Designing a minibinder for a Bacillales DinB superfamily protein

Target, a DinB superfamily protein from Bacillales: MVNLIKQQFTRTREGVMKALEGVSPEMADVIPVGFNNHIRWQVGHVLYAGELYLFPGKGTLPAEYANFFDTGSKPREWKEGVPSLETLLAELKEQHVRIHDIPDEAFAEKLSKPLMELETFGEIAAMIADHEAMHLGQIQSLKRVVQARVSNPR

Starting binder, 72 residues: MDDEERERQRRRLRRIFRRLLDALRRLRRAVDNGDEEGIAELFEITDTLWDYFFAALRDELPDLYPDRRRRR

This is the structural model for those sequences.
Amino acid sequence: MVNLIKQQFTRTREGVMKALEGVSPEMADVIPVGFNNHIRWQVGHVLYAGELYLFPGKGTLPAEYANFFDTGSKPREWKEGVPSLETLLAELKEQHVRIHDIPDEAFAEKLSKPLMELETFGEIAAMIADHEAMHLGQIQSLKRVVQARVSNPR
Amino acid sequence: MDDEERERQRRRLRRIFRRLLDALRRLRRAVDNGDEEGIAELFEITDTLWDYFFAALRDELPDLYPDRRRRR
Repeated sequence: MVNLIKQQFTRTREGVMKALEGVSPEMADVIPVGFNNHIRWQVGHVLYAGELYLFPGKGTLPAEYANFFDTGSKPREWKEGVPSLETLLAELKEQHVRIHDIPDEAFAEKLSKPLMELETFGEIAAMIADHEAMHLGQIQSLKRVVQARVSNPR
Repeated sequence: MDDEERERQRRRLRRIFRRLLDALRRLRRAVDNGDEEGIAELFEITDTLWDYFFAALRDELPDLYPDRRRRR
């Protein structure tokens, strides 16, 4: 049986790597006027959410990533120690390997109680895959906005 | 959980997904039209919908997701 959830993670993770082609560290740190975050934050947020919700109790990321990348965090308020885009992309690739190493039967494990009709860990993982796909779309949108401003400087 | 509660929760999840799909289509149109203010607004709308889902995971499944770091 093909694991459709793992296939979706493969598509979104490959999509992120593709979207970052031609994105310099400087571009990744641009917060366009009217926006609240940037591409480097987006990559860290995908990584952080995947770690938190797919690897509960087994996470390997530094605890301070919550301060940098959780929902509601703001790159404008970042202090020292925020990982580079290069570091985040490497960690995203490593996490992708770990996602594929999750045994397929783990996705059928029942939750202690149903939540909004989700009954298994696999159904949570499918929601996380959808969350990543949404953020891939946000990365692609940020890239176009930043590129348009560079190509047509006012 | 009885059948009525399960059906009510199913409808709630479908509404969240329907709103997310609508927001994604609107985002694509805003990008195609160069509507940067609309793009930024749709980022916030979609992030709010996902935050609702994640908060429910943490609040209702503490055995799987103990929330030791989240204060708000």

The site runs along the target helix carrying M127, M134, Q138 and S141. The target's F35 lies at one end, while Y53 and the loop from L111 to E119 lie at the other. The binder meets this surface with two helices and a trailing loop. All structures here are modeled, and every effect on binding is a prediction rather than a measurement. Mutations are always in the binder, and each variant is compared with the baseline, the best design so far.

Does the binder bind the target better with L61I? No, it is predicted to bind worse. L61, in the trailing loop, rests against the target's L111 and L115, whereas isoleucine lies against Y53 and P56. The binder's R58 also trades its hydrogen bond to target Y53 for a salt bridge to D70. Branching closer to the backbone may fit leucine's niche poorly and rearrange the neighbors.

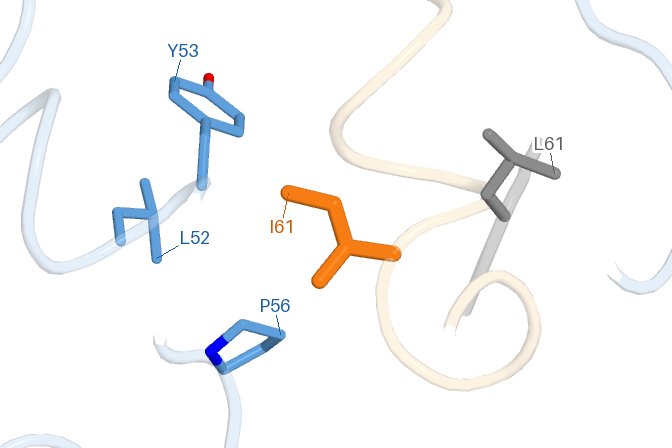
L61I near target L52, Y53 and P56, with the old binder laid onto the new pose, the old side chain gray, the new one orange and target residues blue. Each close-up shows one of several predicted models, with close polar atoms joined by dashes; the text counts only contacts that most of the models share.

Is there any binding benefit from R6K, F43L, A56L and L64N together? None, the set is a large predicted liability, and the variant cannot be placed on the target with confidence. In the baseline, F43 of the second helix nestles among the target's F35, Q138, S141 and L142, and L64 in the loop touches target P56. Binder R6 and A56 make little contact. Shrinking the aromatic side chain and making position 64 polar are plausible causes, but neither is isolated.

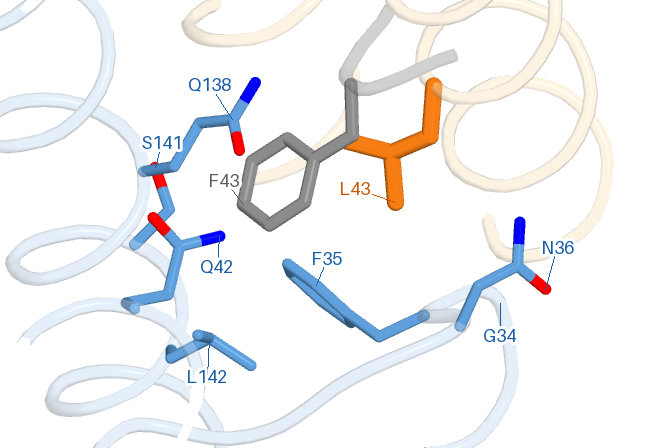
F43L among target F35, Q138, S141 and L142.

True or false: the R10K variant binds less tightly than the baseline. False; predicted binding is roughly equal. This first-helix arginine forms a salt bridge with the target's E117. Lysine stays in contact but loses the bridge, which suggests that this pairing adds little. The baseline keeps R10.

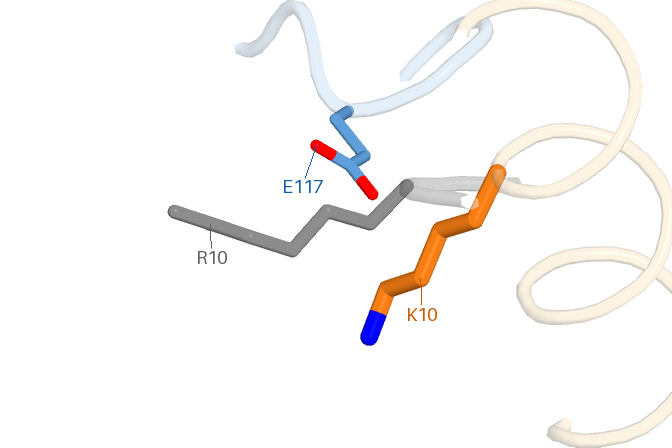
R10K beside target E117.

Does R58H make the binder bind better? Yes, predicted binding improves, and this variant becomes the baseline. Late in the second helix, arginine hydrogen bonds to the target's Y53. Histidine keeps such a bond and also lies against the tyrosine, so its compact ring probably helps by supplying polar and packing contacts at once.

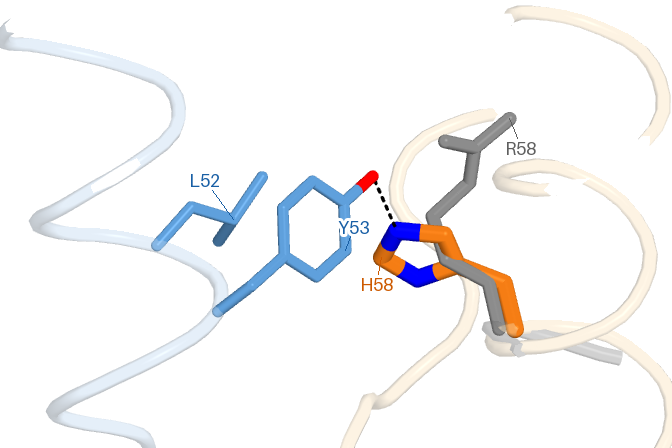
R58H beside target L52 and Y53.

Is anything gained from R12A, L13Q, V31M and E60P together? No, predicted binding is far worse, and no reliable pose emerges. In the baseline's first helix, R12 grazes target M116, L13 presses against it, and V31 meets target R144. E60, at the end of the second helix, touches target L115 and pairs with K113. A polar glutamine in a greasy contact or a proline in a helix could each do harm, though the blame cannot be divided here.

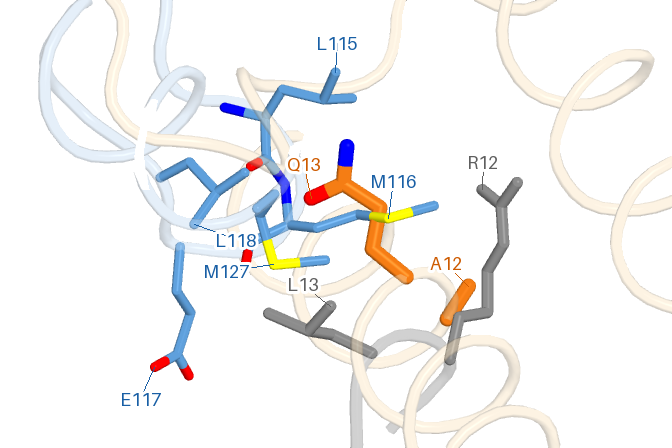
L13Q and R12A near target M116, L118 and M127, with the variant laid onto the earlier design's pose.

True or false: the E60D variant binds less tightly than the baseline. True, it is predicted to bind less tightly. Aspartate still touches the target's L115 but loses both the packing and the salt bridge with K113. The charge is unchanged, so the likely problem is reach, as the side chain is one carbon shorter.

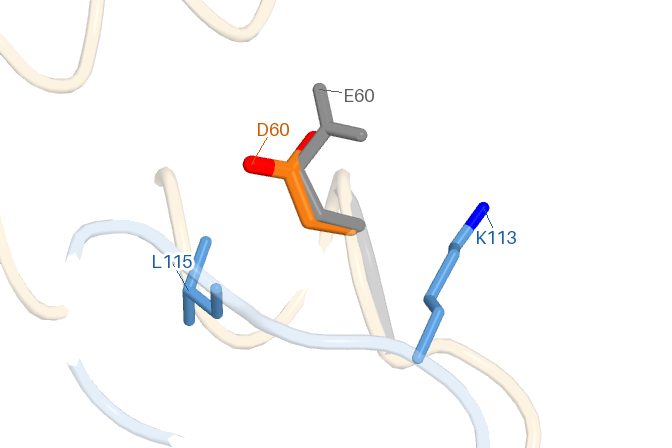
E60D beside target K113 and L115.

Does the binder do better with Q9Y, E44H, E60D and R71T? No, it is predicted to bind far worse. In the first helix, Y9 still touches target M116 but lacks glutamine's hydrogen bond to that backbone. In the second, H44 gives up the bond to target N36, and D60 replaces the salt bridge to target K113 with a backbone hydrogen bond. Loop position 71 has no lasting contact either way, and binder D63 loses its bond to target S112. E60D alone costs less, so the other polar losses may add to the damage.

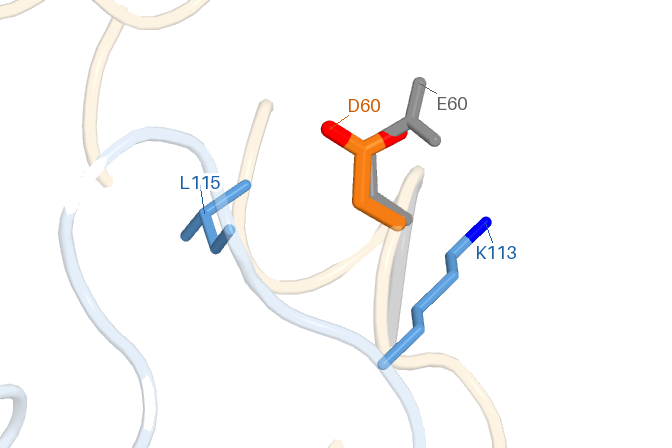
E60D in the combined variant, with target K113 and L115.

Is there any benefit from I39V, L61R, R68N and R72K together? None, they carry a large predicted penalty. R61 leaves the target's L111 and, although it bonds to the backbone of K113, brings a positive charge close to that lysine. The binder also loses the E60 salt bridge, the D63 hydrogen bond and the contact of L57 with target I124. V39 in the second helix still meets target F35, and loop positions 68 and 72 stay peripheral. Repulsion at position 61 is a reasonable but unproven suspect.

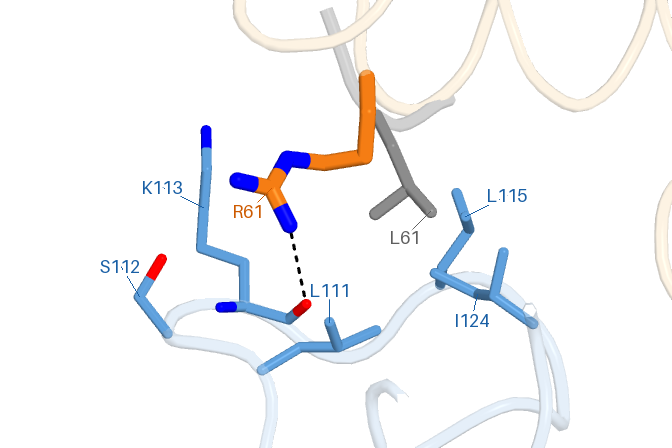
L61R among target L111, K113, L115 and I124.

True or false: V31T loosens binding relative to the baseline. False; predicted binding is tighter, and the mutation is carried forward. Valine, late in the first helix, leans on the target's R144. Threonine is similar in shape and preserves that contact, while also touching S141 and hydrogen bonding to it. A hydroxyl appears to suit this polar patch better than a methyl group.

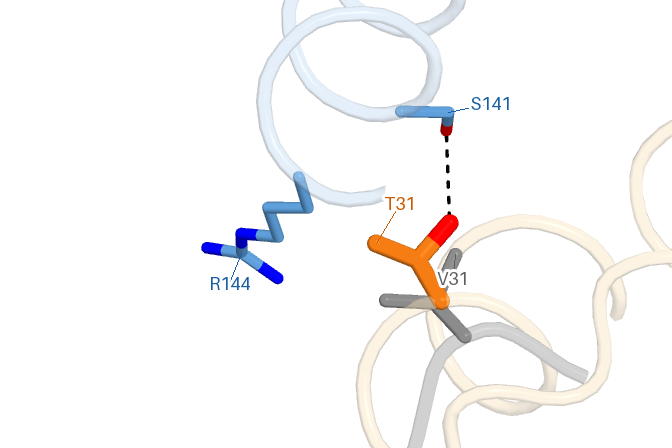
V31T beside target S141 and R144.

Does the binder bind better with D63E? No, the prediction is about the same, and D63 stays. The longer loop side chain loses the hydrogen bond to target S112 and only brushes that residue. Binder L61 slips off target L115, while binder L27 gains contact with Q138. These shifts may be minor or may cancel.

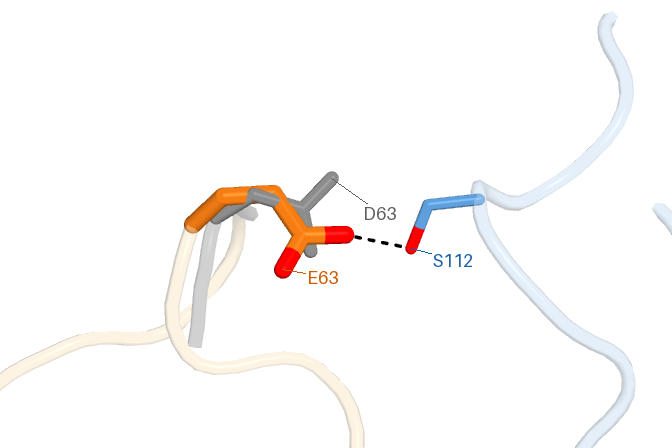
D63E beside target S112.

Is there any binding benefit from E36I? Neither benefit nor harm is predicted, so E36 remains. Early in the second helix, glutamate touches the target's V145 and forms a salt bridge with R149. Isoleucine keeps V145 and exchanges the bridge for contact with F35. This position seems able to use either charge or hydrophobic packing.

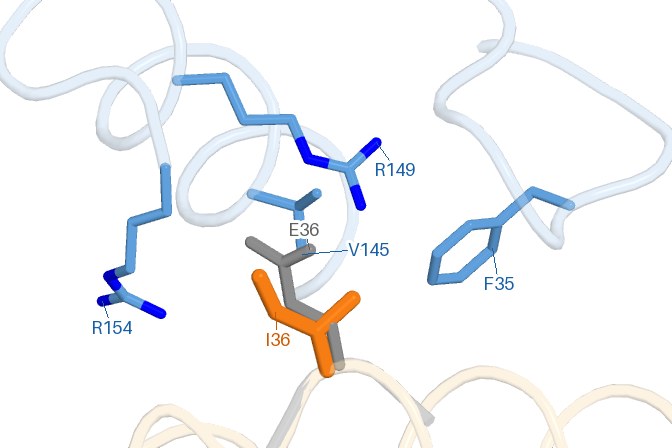
E36I with target F35, V145 and R149.

True or false: the E60P variant binds less tightly than the baseline. True, and the predicted loss is large. Proline holds neither the salt bridge to target K113 nor the contact with L115. Further away, binder Q9 loses its hydrogen bond to target M116, and binder I16 and F53 part from M116 and L118, respectively. Proline lacks a backbone NH and may distort the end of the helix, which would explain why it costs more than aspartate.

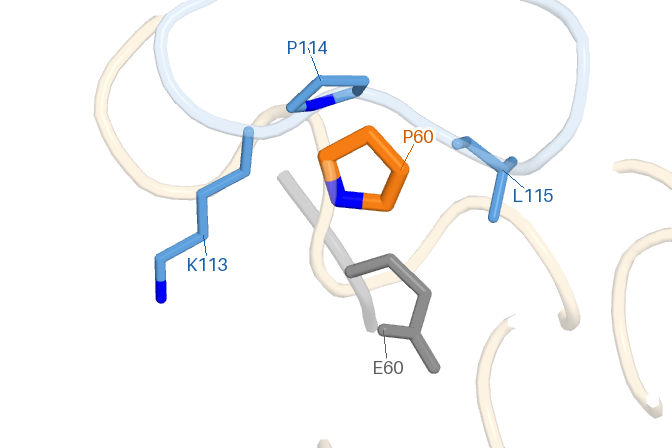
E60P beside target K113, P114 and L115.

Does L61Q improve binding? No, predicted binding is worse. Glutamine keeps contact with the target's L111 and bonds to the backbone of K113, but it leaves L115, and the first helix loses some contacts with target M116 and L118. Taken with isoleucine and arginine, this suggests that the niche favors both the shape and the hydrophobicity of leucine.

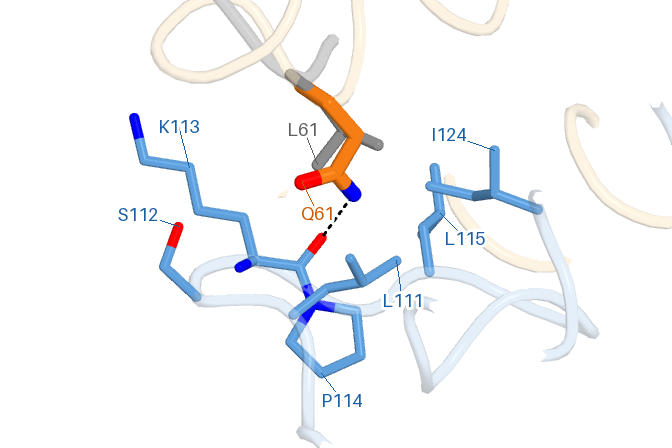
L61Q among target L111, K113 and L115.

Is there any binding benefit from L13F? Yes, a predicted benefit, and F13 joins the baseline. Leucine in the first helix touches the target's M116 and L118, while phenylalanine spans M116 and M127. The larger ring probably fits well against these flexible, nonpolar methionines. Binder L27 also settles against target G137 and Q138, and binder R14 against E117, although I16 loses contact with target M116.

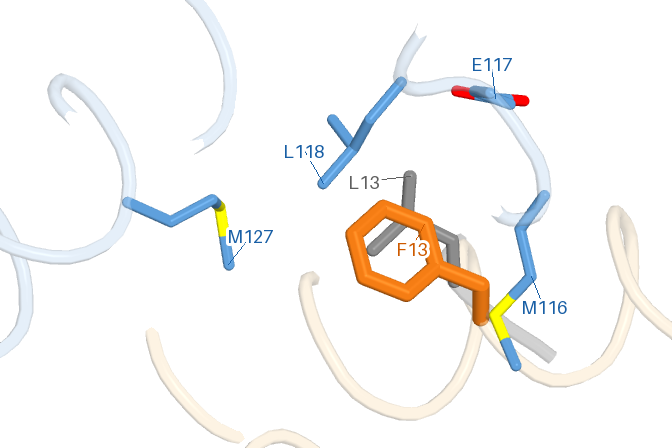
L13F among target M116, E117, L118 and M127.

True or false: the A40I variant binds less tightly than the baseline. False; the two are predicted to bind about equally, and the baseline is unchanged. Alanine in the second helix already touches the target's F35. Isoleucine adds G34, but binder E44 loses its hydrogen bond to target N36, perhaps offsetting the extra packing.

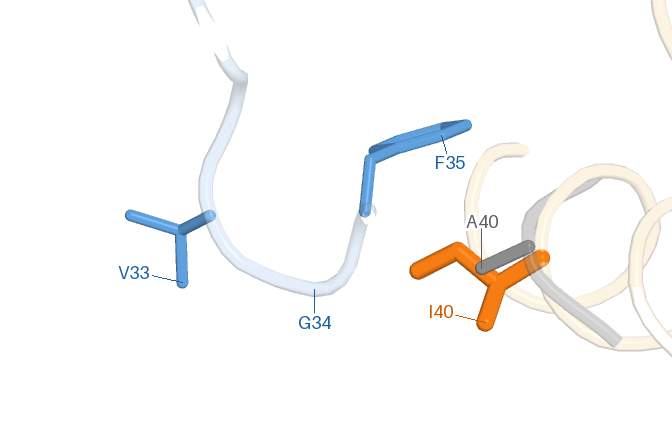
A40I beside target V33, G34 and F35.

Does the binder bind better with R14K, A40I, D51A and L57M together? Yes, predicted binding is better, and all four are kept. K14 in the first helix gives up arginine's salt bridge to target E117. In the second helix, I40 again adds target G34, A51 largely withdraws from target T71, and M57 meets the target's Y53, L115 and I124, as leucine does. Binder R12 and I16 gain contact with target M116, and binder F53 with L115, while E60 loses its bridge to target K113. Closer packing on the target loop may outweigh the lost charge pairs. No single mutation can take the credit, and A40I alone is neutral.

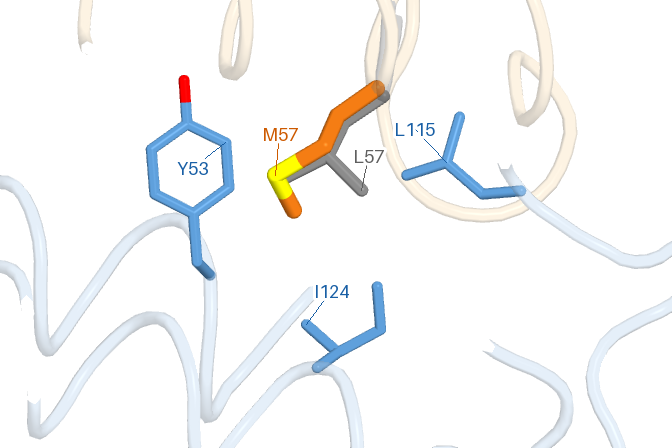
L57M among target Y53, L115 and I124.

The best design combines R58H, V31T, L13F, R14K, A40I, D51A and L57M. It is predicted to bind far better than the start, with a confidently modeled interface.

Its sequence: MDDEERERQRRRFKRIFRRLLDALRRLRRATDNGDEEGIIELFEITDTLWAYFFAAMHDELPDLYPDRRRRR

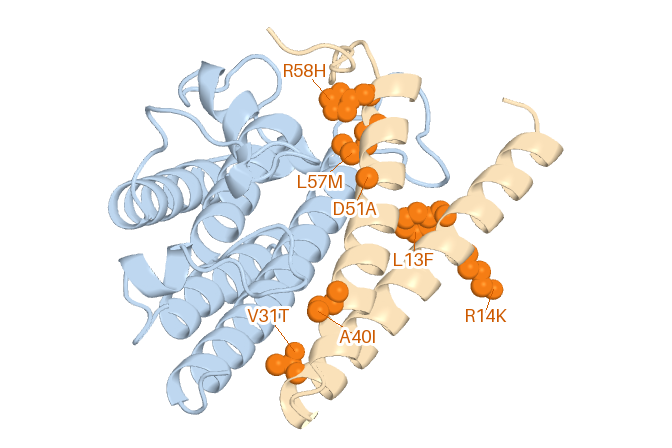
The whole final complex, with the target pale blue, the binder pale orange and side chains that differ from the start shown as orange spheres.

For this target, the predictions favor a broad hydrophobic face with well-placed hydrogen bonds. On the binder's second helix, F43 meets target F35 and L142, W50 meets M127, H131 and M134, F53 meets L115, M116 and L118, and F54 and M57 meet Y53. Binder T46 and D47 bond to target Q138. These roles rest on modeled contacts, since none of these positions is mutated alone.

Single mutations favor an aromatic ring at binder position 13, a small hydroxyl-bearing side chain at 31, a ring that both packs and hydrogen bonds at 58, and leucine at 61. Glutamate is preferred at 60, although the best design does without its salt bridge. Positions 10, 36, 40 and 63 tolerate the substitutions tried. The predictions argue against shortening residue 60 or making it proline, against beta-branched, polar or positive side chains at 61 and, more tentatively, against shrinking F43 or making position 13 polar.